# Changing a minibinder against Hippea 5-formyltetrahydrofolate cyclo-ligase

The starting design was a 71-residue minibinder that laid its strands across a helix and a neighbouring loop of its target, 5-formyltetrahydrofolate cyclo-ligase from Hippea. Every structure here was computed, and every binding outcome was judged from those models rather than measured.

Target sequence: MDKNELRNQLLKRRGALNKSYRLRKSAIISRKVFRFLKKGSVVASYCPFGSEANPNLLFDKSKLYFPKVDRLNKGYMRFFKGALKRGFGNIKEPFFNKRVALKRSIDAIIVPGIGFDERGYRIGYGGGFYDKFLKGIPALKVGVCFDCCIVDRIEEESHDITVDVVITERRKIQCKLRR

Starting binder sequence: MKAFLIVLDGEVYYVSDEATEEHVASLPERAQRLYRRARRAVAAGEFDDVEDYPDYTVVFGDTEAAEVINV

Predicted starting complex, target first:
């Protein structure tokens, strides 16, 4: 099955999960992720979109870094501390010149995926943003998804970056680095 | 700080293990029952970090989020 077919299959599978089910399993995933990471770590996470698992429920979100794609820099991701706030009356402004994480200062990065295999390869949305960001960084790479989105094998490309561990509501998979 | 995350009926309730009775009473009745039972289980050393059932989930442990709720 090629990546596009696998992506569509997994998106349909994840989207068919009940919202209440996803929230319950996200609480379990959040517990596992929070417990797994060392206290005091500089953590980059993501804001869940659509049917994605939420790994953030046990964190102080004001301390996490969240991604924004910089369209002026050809889609490179940068990470900004804290979530966007609502309720100030004004449109939230990017924090480009404040609280941006340097790549080498990030201790751990929580990486979303439509699916993962046990080697740590990921099916993403096709933009390559995480692969570009993850290349060469020393951060611990923690993939998260619901367990039904773990697959046998993702056909990797030469530039694909693996994660170090995948955490689902059912298990923690120590991925085989590079092999 | 330690807290319970109670997921019930599509909602998440954060409840400190030192929550005031007023806070607990503000929860839906079933969330109150789950909290009290889970707290007793923790005190007895019988809570296994996660209770996961088809209609609810309870998670207990250290959290940064619980400091915002206050007891």
């Amino acid at each position: 099955m090629d990546k596009n077919e696998l992506r569509n299959q997994l998106l349909k599978r994840r989207g068919a999960l009940n919202k209440s089910y996803r929230l319950r399993k996200s609480a379990i995933i959040s517990r596992k992720v929070f417990r797994f990471l060392k206290k005091g770590s500089v953590v980059a996470s993501y804001c869940p979109f659509g049917s994605e698992a939420n790994p953030n429920l046990l964190f102080d979100k004001s301390k996490l870094y969240f991604p924004k794609v910089d369209r002026l820099n050809k889609g490179y991701m940068r990470f900004f501390k804290g979530a966007l706030k609502r309720g100030f009356g004004n449109i939230k402004e990017p924090f480009f010149n404040k609280r941006v994480a340097l790549k080498r200062s990030i201790d751990a990065i929580i990486v979303p995926g439509i699916g993962f295999d046990e080697r740590g390869y990921r099916i993403g949305y096709g933009g390559g943003f995480y692969d570009k960001f993850l290349k060469g960084i020393p951060a611990l790479k923690v993939g998260v998804c619901f367990d039904c989105c773990i697959v046998d094998r993702i056909e990797e490309e030469s530039h694909d970056i693996t994660v170090d561990v995948v955490i689902t509501e059912r298990r923690k998979i120590q991925c085989k680095l590079r092999r | 700080m330690k807290a319970f995350l109670i997921v019930l009926d599509g909602e998440v309730y954060y409840v400190s293990d030192e929550a005031t009775e007023e806070h607990v009473a503000s929860l839906p009745e079933r969330a109150q029952r789950l909290y009290r039972r889970a707290r007793r289980a923790v005190a007895a050393g019988e809570f296994d970090d996660v209770e996961d059932y088809p209609d609810y989930t309870v998670v207990f442990g250290d959290t940064e989020a619980a400091e915002v709720i206050n007891v």

Along the helix, the binder's Val7, Val12, Val50, Thr57 and Val59 covered a surface formed by target Leu23, Arg24, Ala27, Ile28 and Arg31. The helix was also rich in positive charge. Binder Asp52 formed salt bridges with its Arg24 and Lys25, and binder Asp49 with its Arg31 and Arg35.

At the loop, binder Leu5, Thr63 and Ala65 gathered around target Leu58, while binder Tyr14, Thr63 and Glu64 hydrogen-bonded to the target's backbone. This was our first working design, and each step was made on, and compared with, the working design of the moment.

## Glu64Pro

The complex between the target and the Glu64Pro variant was predicted to hold together less tightly than that of the working design. From a binder loop, Glu64 had rested against target Phe34, Phe59 and Asp60 and hydrogen-bonded to the backbone of Leu58 and Asp60. Proline still reached Phe34 and Asp60 but lost the rest. It has no backbone NH to donate and restricts the chain's shape, which probably spoiled the pairing of the loops. Glu64 stayed.

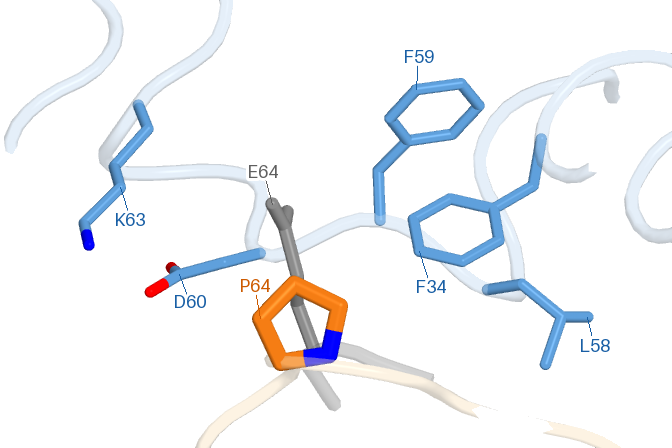
Glu64Pro, with the old side chain in gray, the new one in orange, and target residues including Phe34, Leu58, Phe59 and Asp60 in blue. In every panel, a dashed line is a polar contact in that particular model; the discussion ignores those that don't recur across predictions.

## Asp52Ser

Predicted binding after Asp52Ser was much weaker. On the binder's third strand, the aspartate had paired with target Arg24 and Lys25 and leaned on Ile28. With serine, the binder could not be placed reliably. A short, neutral side chain cannot make those salt bridges, the likely reason for the loss, and the change was dropped.

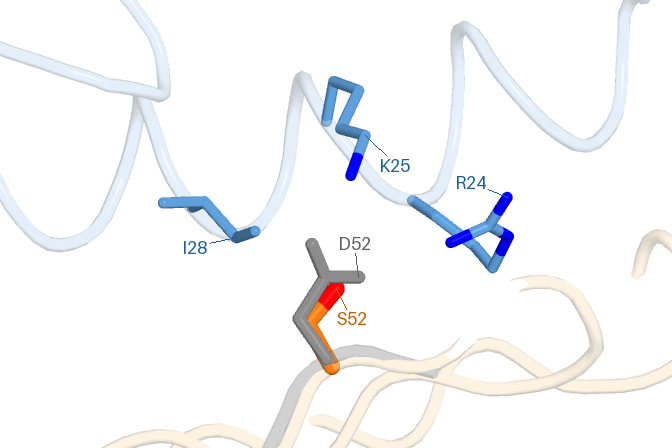
Asp52Ser laid onto the earlier design's pose, beside target Arg24, Lys25 and Ile28.

## Thr57Val

Given Thr57Val, the model expected greatly diminished binding. This fourth-strand threonine had hydrogen-bonded to target Arg24 and lain against both Arg24 and Ile28, whereas the variant had no trustworthy fit. Valine is nearly the same shape, with a methyl in place of the hydroxyl, so the result suggested that a polar group mattered beside the arginine. Thr57 remained.

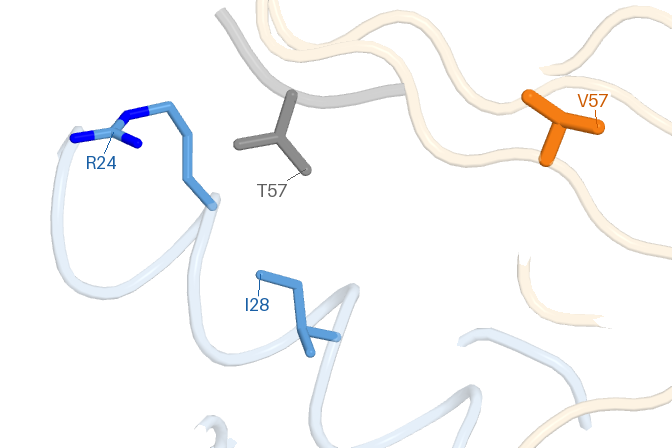
Thr57Val overlaid on the earlier pose, with target Arg24 and Ile28.

## Gly10Asn

With Gly10Asn, the variant was expected to fall far short of the working design in binding the target. Gly10, in a binder loop, had only grazed target Ser20 and Leu23, yet replacing it left the binder's position uncertain. Such light contacts did not explain the result. Perhaps the turn between the first two strands needed backbone angles that glycine adopts most easily. The glycine was retained.

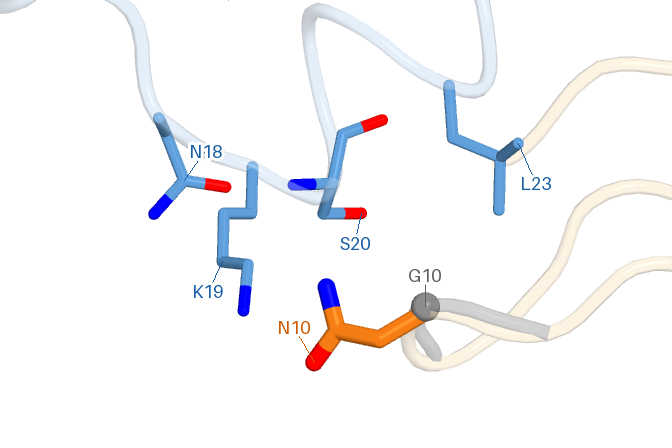
Gly10Asn set onto the earlier pose, near target Asn18, Lys19, Ser20 and Leu23.

## Gly61Ala

According to the prediction, the Gly61Ala variant bound the target better than the working design. On the fourth strand, glycine had scarcely reached target Arg31, while alanine settled against target Leu58.

The binder also shifted. Its Leu5 gained contact with target Ala27 and Leu57, and its Val12 with Leu57. In exchange, it lost the hydrogen bonds from its Tyr14 to target Leu57 and from its Pro54 backbone to target Arg24, along with the salt bridge from its Asp49 to target Arg35. The added nonpolar packing apparently outweighed those losses, and Ala61 entered the working design.

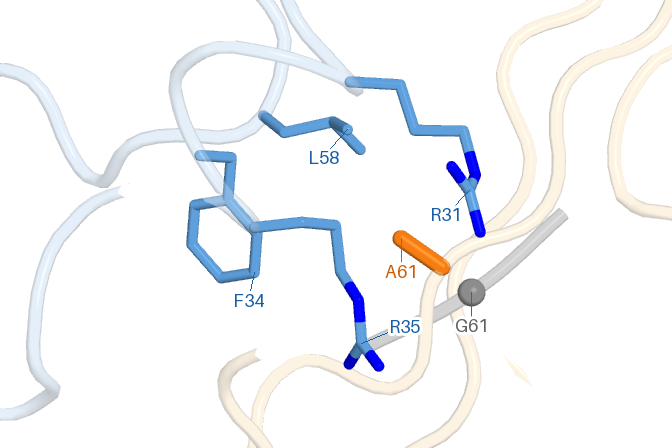
Gly61Ala among target Arg31, Phe34, Arg35 and Leu58.

## Asn70Gly

The computed binding outcome for Asn70Gly, against the new working design, was a large loss. Neither residue made lasting contact with the target from this spot in the binder's third helix. The pose moved, restoring the hydrogen bond between binder Pro54 and target Arg24 but separating binder Val12 from target Leu57. That trade hardly accounted for the size of the effect. Glycine's flexibility may have loosened the helix, and the change was set aside.

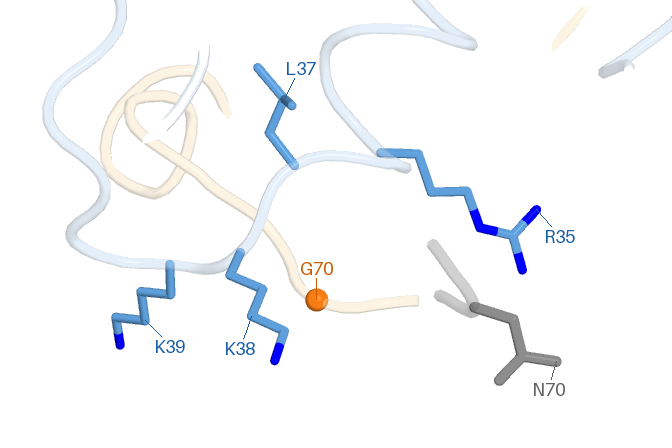
Asn70Gly, with the old binder laid onto the new pose and target Arg35, Leu37, Lys38 and Lys39 drawn.

## Asn70Asp

The modelled complex with the Asn70Asp variant was about as tight as that with the working design. Where asparagine had lacked a steady partner, aspartate just brushed target Gln174. Taken with the glycine result, this suggested that having a side chain here mattered more than its charge. The working design kept Asn70.

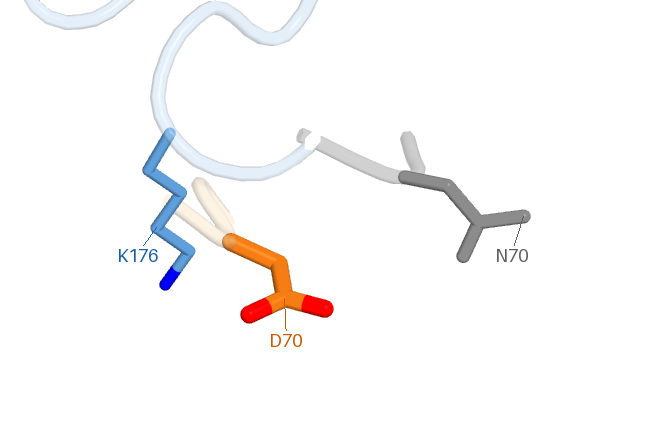
Asn70Asp, with the old binder laid onto the new pose and target Lys176 drawn.

## Tyr53Asn

Binding after Tyr53Asn was predicted to be stronger. Both before and after, this third-strand position hydrogen-bonded to target Arg24 through its backbone. The pose shifted and binder Val12 lost touch with target Leu57, so the contacts offered no clear reason for the gain. The smaller side chain may have helped indirectly, by letting the strand sit differently. Asn53 was carried forward alongside Ala61.

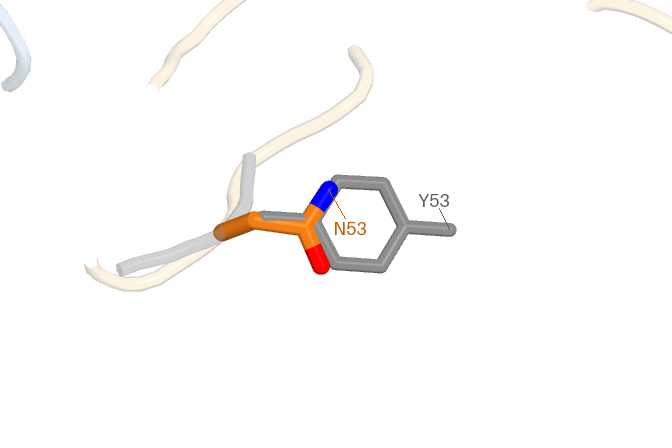
Tyr53Asn, with no target residue close enough to be drawn.

## Val59Asp

For Val59Asp, the model expected sharply reduced binding. Valine had extended from the fourth strand onto target Ala27 and Arg31, and the aspartate variant found no dependable pose. An acid might look attractive near an arginine, but this position lay against a methyl group and the arginine's long side chain. Burying a charge there probably cost more than any pairing returned. The change was discarded.

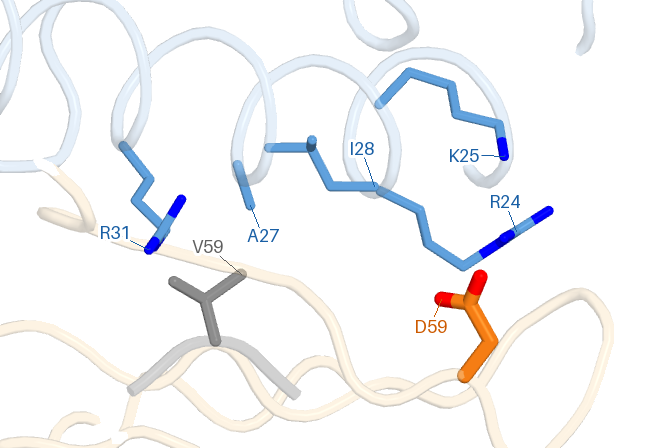
Val59Asp laid onto the earlier pose, facing target Arg24, Lys25, Ala27, Ile28 and Arg31.

## Ala61Gln

Given Ala61Gln, the variant was expected to trail the working design in binding by a wide margin. Glutamine kept alanine's contact with target Leu58 and added Phe34, so touching more of the target was no guarantee of improvement. Its long, polar side chain may have crowded this nonpolar patch or left an amide without partners. Ala61 stayed.

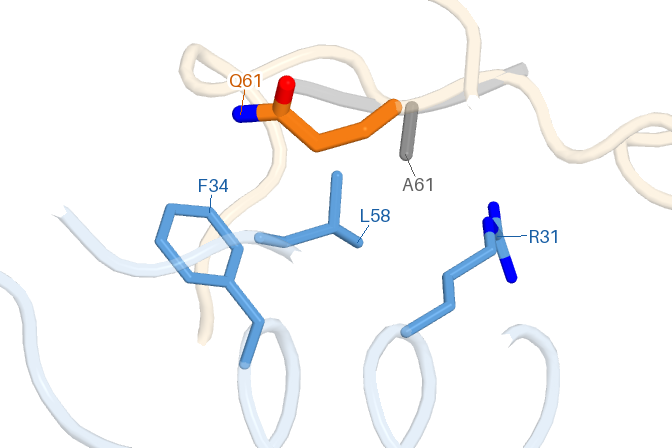
Ala61Gln beside target Arg31, Phe34 and Leu58.

## Ala61Asp

The prediction had the Ala61Asp variant binding far worse than the working design. Alanine had nestled against target Leu58, but with aspartate no convincing arrangement emerged. A carboxylate prefers water to a leucine, and the series suggested a space suited to a methyl group, underfilled by glycine and unfriendly to larger polar residues. Alanine was kept.

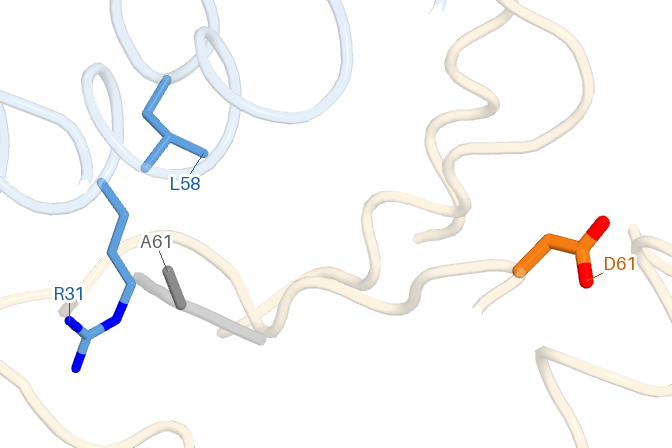
Ala61Asp overlaid on the earlier pose, with target Arg31 and Leu58.

## Leu5Trp

With the working design as the point of comparison, Leu5Trp brought a large loss in predicted binding. From the first strand, both side chains met target Leu57 and Leu58, and binder Glu64 even gained contact with target Phe59. The contacts alone left the loss unexplained, though the bulky, rigid indole may have fitted poorly against the loop. Leu5 remained.

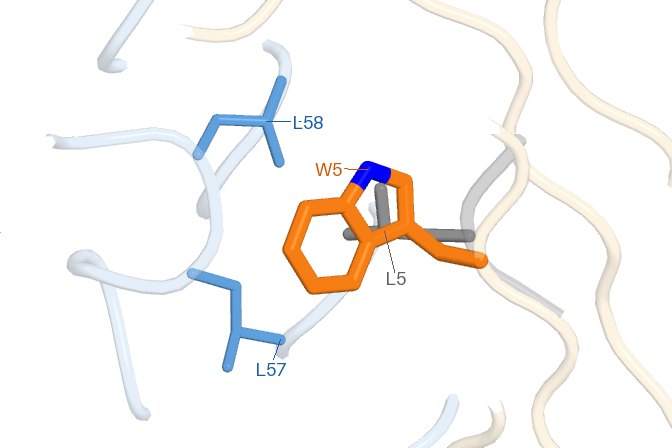
Leu5Trp next to target Leu57 and Leu58.

## Val59Ile

The target was predicted to form a tighter complex with the Val59Ile variant than with the working design. At this stage valine touched target Ala27 and Arg31. Isoleucine kept both and also reached Ile28, although binder Asp49 stopped resting against Arg31. Unlike aspartate, isoleucine preserved the nonpolar, branched character that suits a strand, and its extra carbon probably filled the space against the helix better. Ile59 joined Asn53 and Ala61 in the working design.

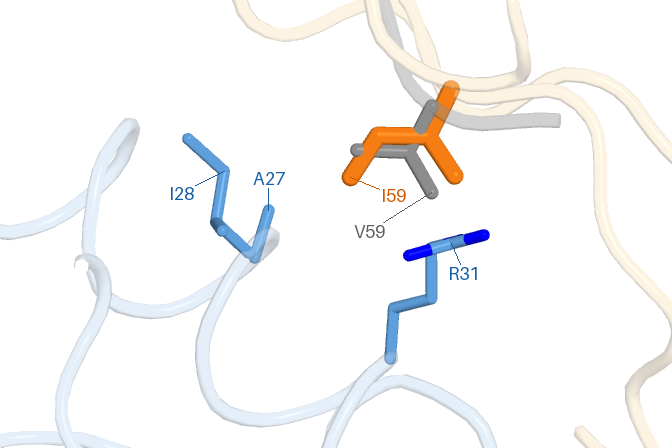
Val59Ile against target Ala27, Ile28 and Arg31.

## Ala61Asp alongside Ile59

Modelled binding after Ala61Asp, now in the Ile59 background, was much weaker. Here alanine only skimmed target Arg31 and Leu58, yet aspartate again left the binder without a reliable placement. Light contact did not make the position free to vary, presumably because a charge still sat badly near the leucine. The working design was unchanged.

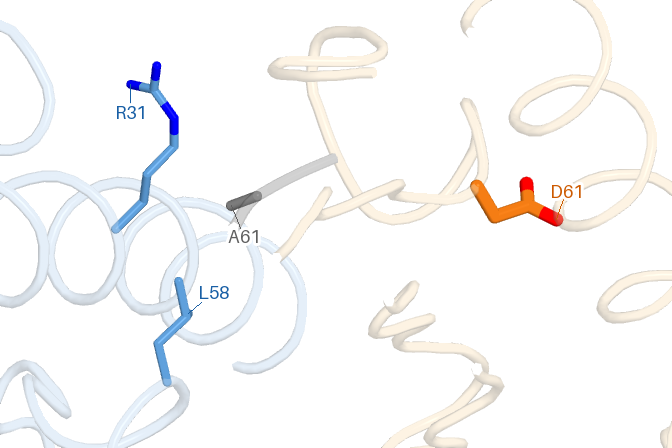
Ala61Asp set onto the earlier design's pose, near target Arg31 and Leu58.

## Glu67Trp

Given Glu67Trp, the model expected binding to be severely diminished. Glu67, in the binder's third helix, had formed a salt bridge with target Lys61, and the variant could not be positioned with confidence. Tryptophan removed the charge and added a large ring, and either could have been responsible. The glutamate was retained.

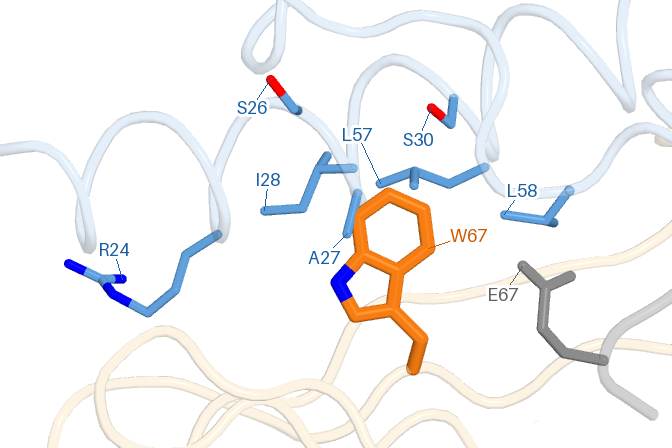
Glu67Trp laid onto the earlier pose, with target residues including Arg24, Ala27, Ile28, Leu57 and Leu58.

## Asp55Leu

The Asp55Leu variant was expected to fall well below the working design in binding, a large setback. The aspartate, in a binder loop, had made only glancing contact with target Arg24, and with leucine the pose was unresolved. Direct contact explained little. The acid may have supported the loop's shape or been drawn to the basic helix from a distance. Asp55 stayed.

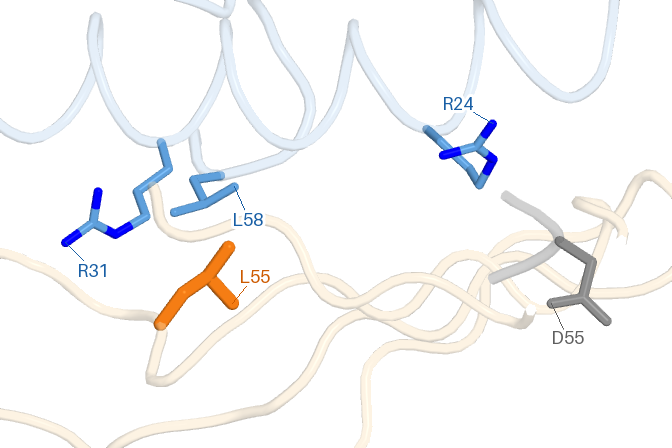
Asp55Leu overlaid on the earlier pose, with target Arg24, Arg31 and Leu58.

## Glu11His

According to the prediction, the Glu11His variant bound about as well as the working design. On the second strand, glutamate and histidine alike merely brushed target Leu23. This acid had no salt bridge with the target to lose, which may be why its replacement was tolerated. The change was not carried forward.

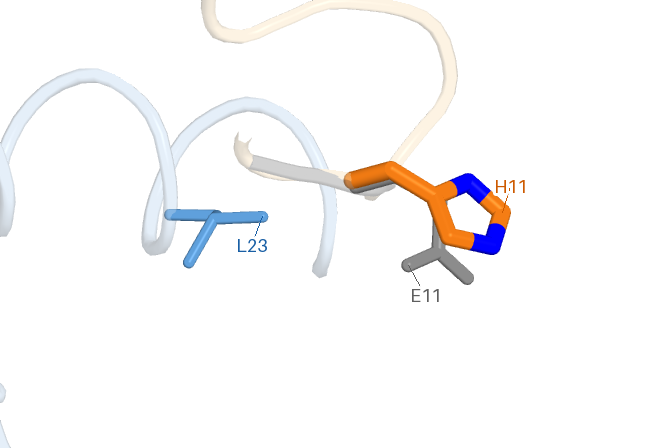
Glu11His near target Leu23.

## Asn53Lys

The predicted binding outcome for Asn53Lys, relative to the working design, was a heavy loss. Asparagine had hydrogen-bonded through its backbone to target Arg24, while the lysine variant had no credible pose. A positive charge next to binder Asp52 may have weakened the attraction to the basic helix. Compact, neutral asparagine had fared better than either tyrosine or lysine, and it remained.

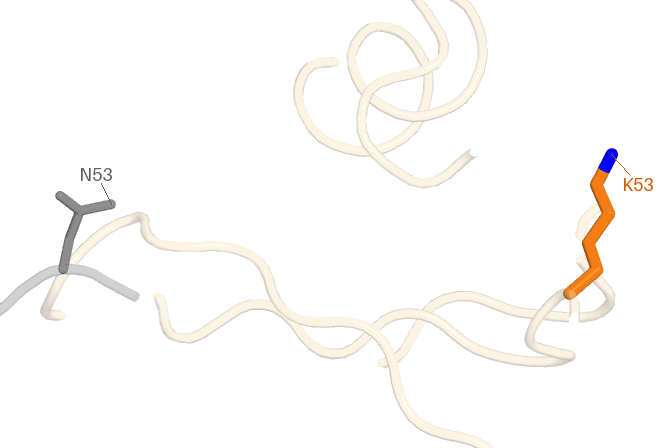
Asn53Lys laid onto the earlier pose, with no target residue close enough to be drawn.

## Tyr53Asn, Val59Ile and Gly61Ala together

The best design overall carried these three changes. It was predicted to bind far better than the start, with a confidently modelled interface.

Final binder sequence: MKAFLIVLDGEVYYVSDEATEEHVASLPERAQRLYRRARRAVAAGEFDDVEDNPDYTVIFADTEAAEVINV

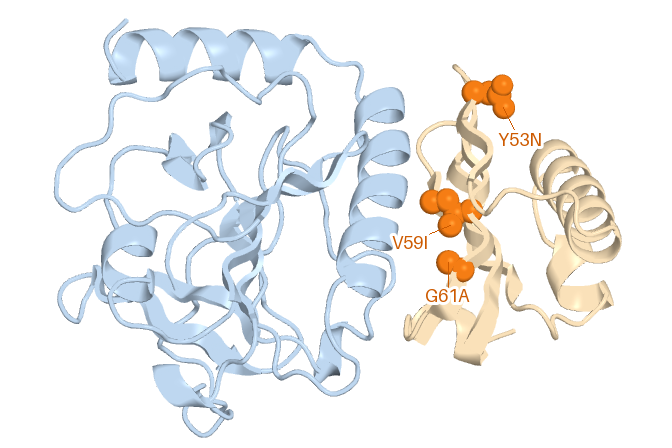
The whole final complex, with the target in pale blue, the binder in pale orange and the side chains changed by Tyr53Asn, Val59Ile and Gly61Ala as orange spheres.

Against the target's helix, the predictions favored nonpolar packing bordered by acids. Binder Val7, Val12, Val50 and Ile59 covered the stretch from target Leu23 to Arg31, with isoleucine preferred at 59. Binder Asp49 and Asp52 paired with the helix's basic residues. Threonine was favored over valine at binder position 57, although its hydrogen bond was absent from the final model, and a compact, neutral residue did best at 53.

Against the target's loop, they favored backbone hydrogen bonds and modestly sized side chains. Binder Tyr14, Thr63, Glu64 and Ala65 engaged the backbone of target Leu57, Leu58 and Asp60, and binder Glu67 paired with target Lys61. Near target Leu58, the preferred binder residues were leucine at 5 and alanine at 61.

The predictions argued against acids at binder positions 59 and 61, extra bulk at 5 and 61, proline at 64, lysine at 53, and the tested replacements of the acids at 52, 55 and 67. They also favored keeping glycine at 10 and avoiding it at 70, positions that hardly met the target but may have held the binder in shape.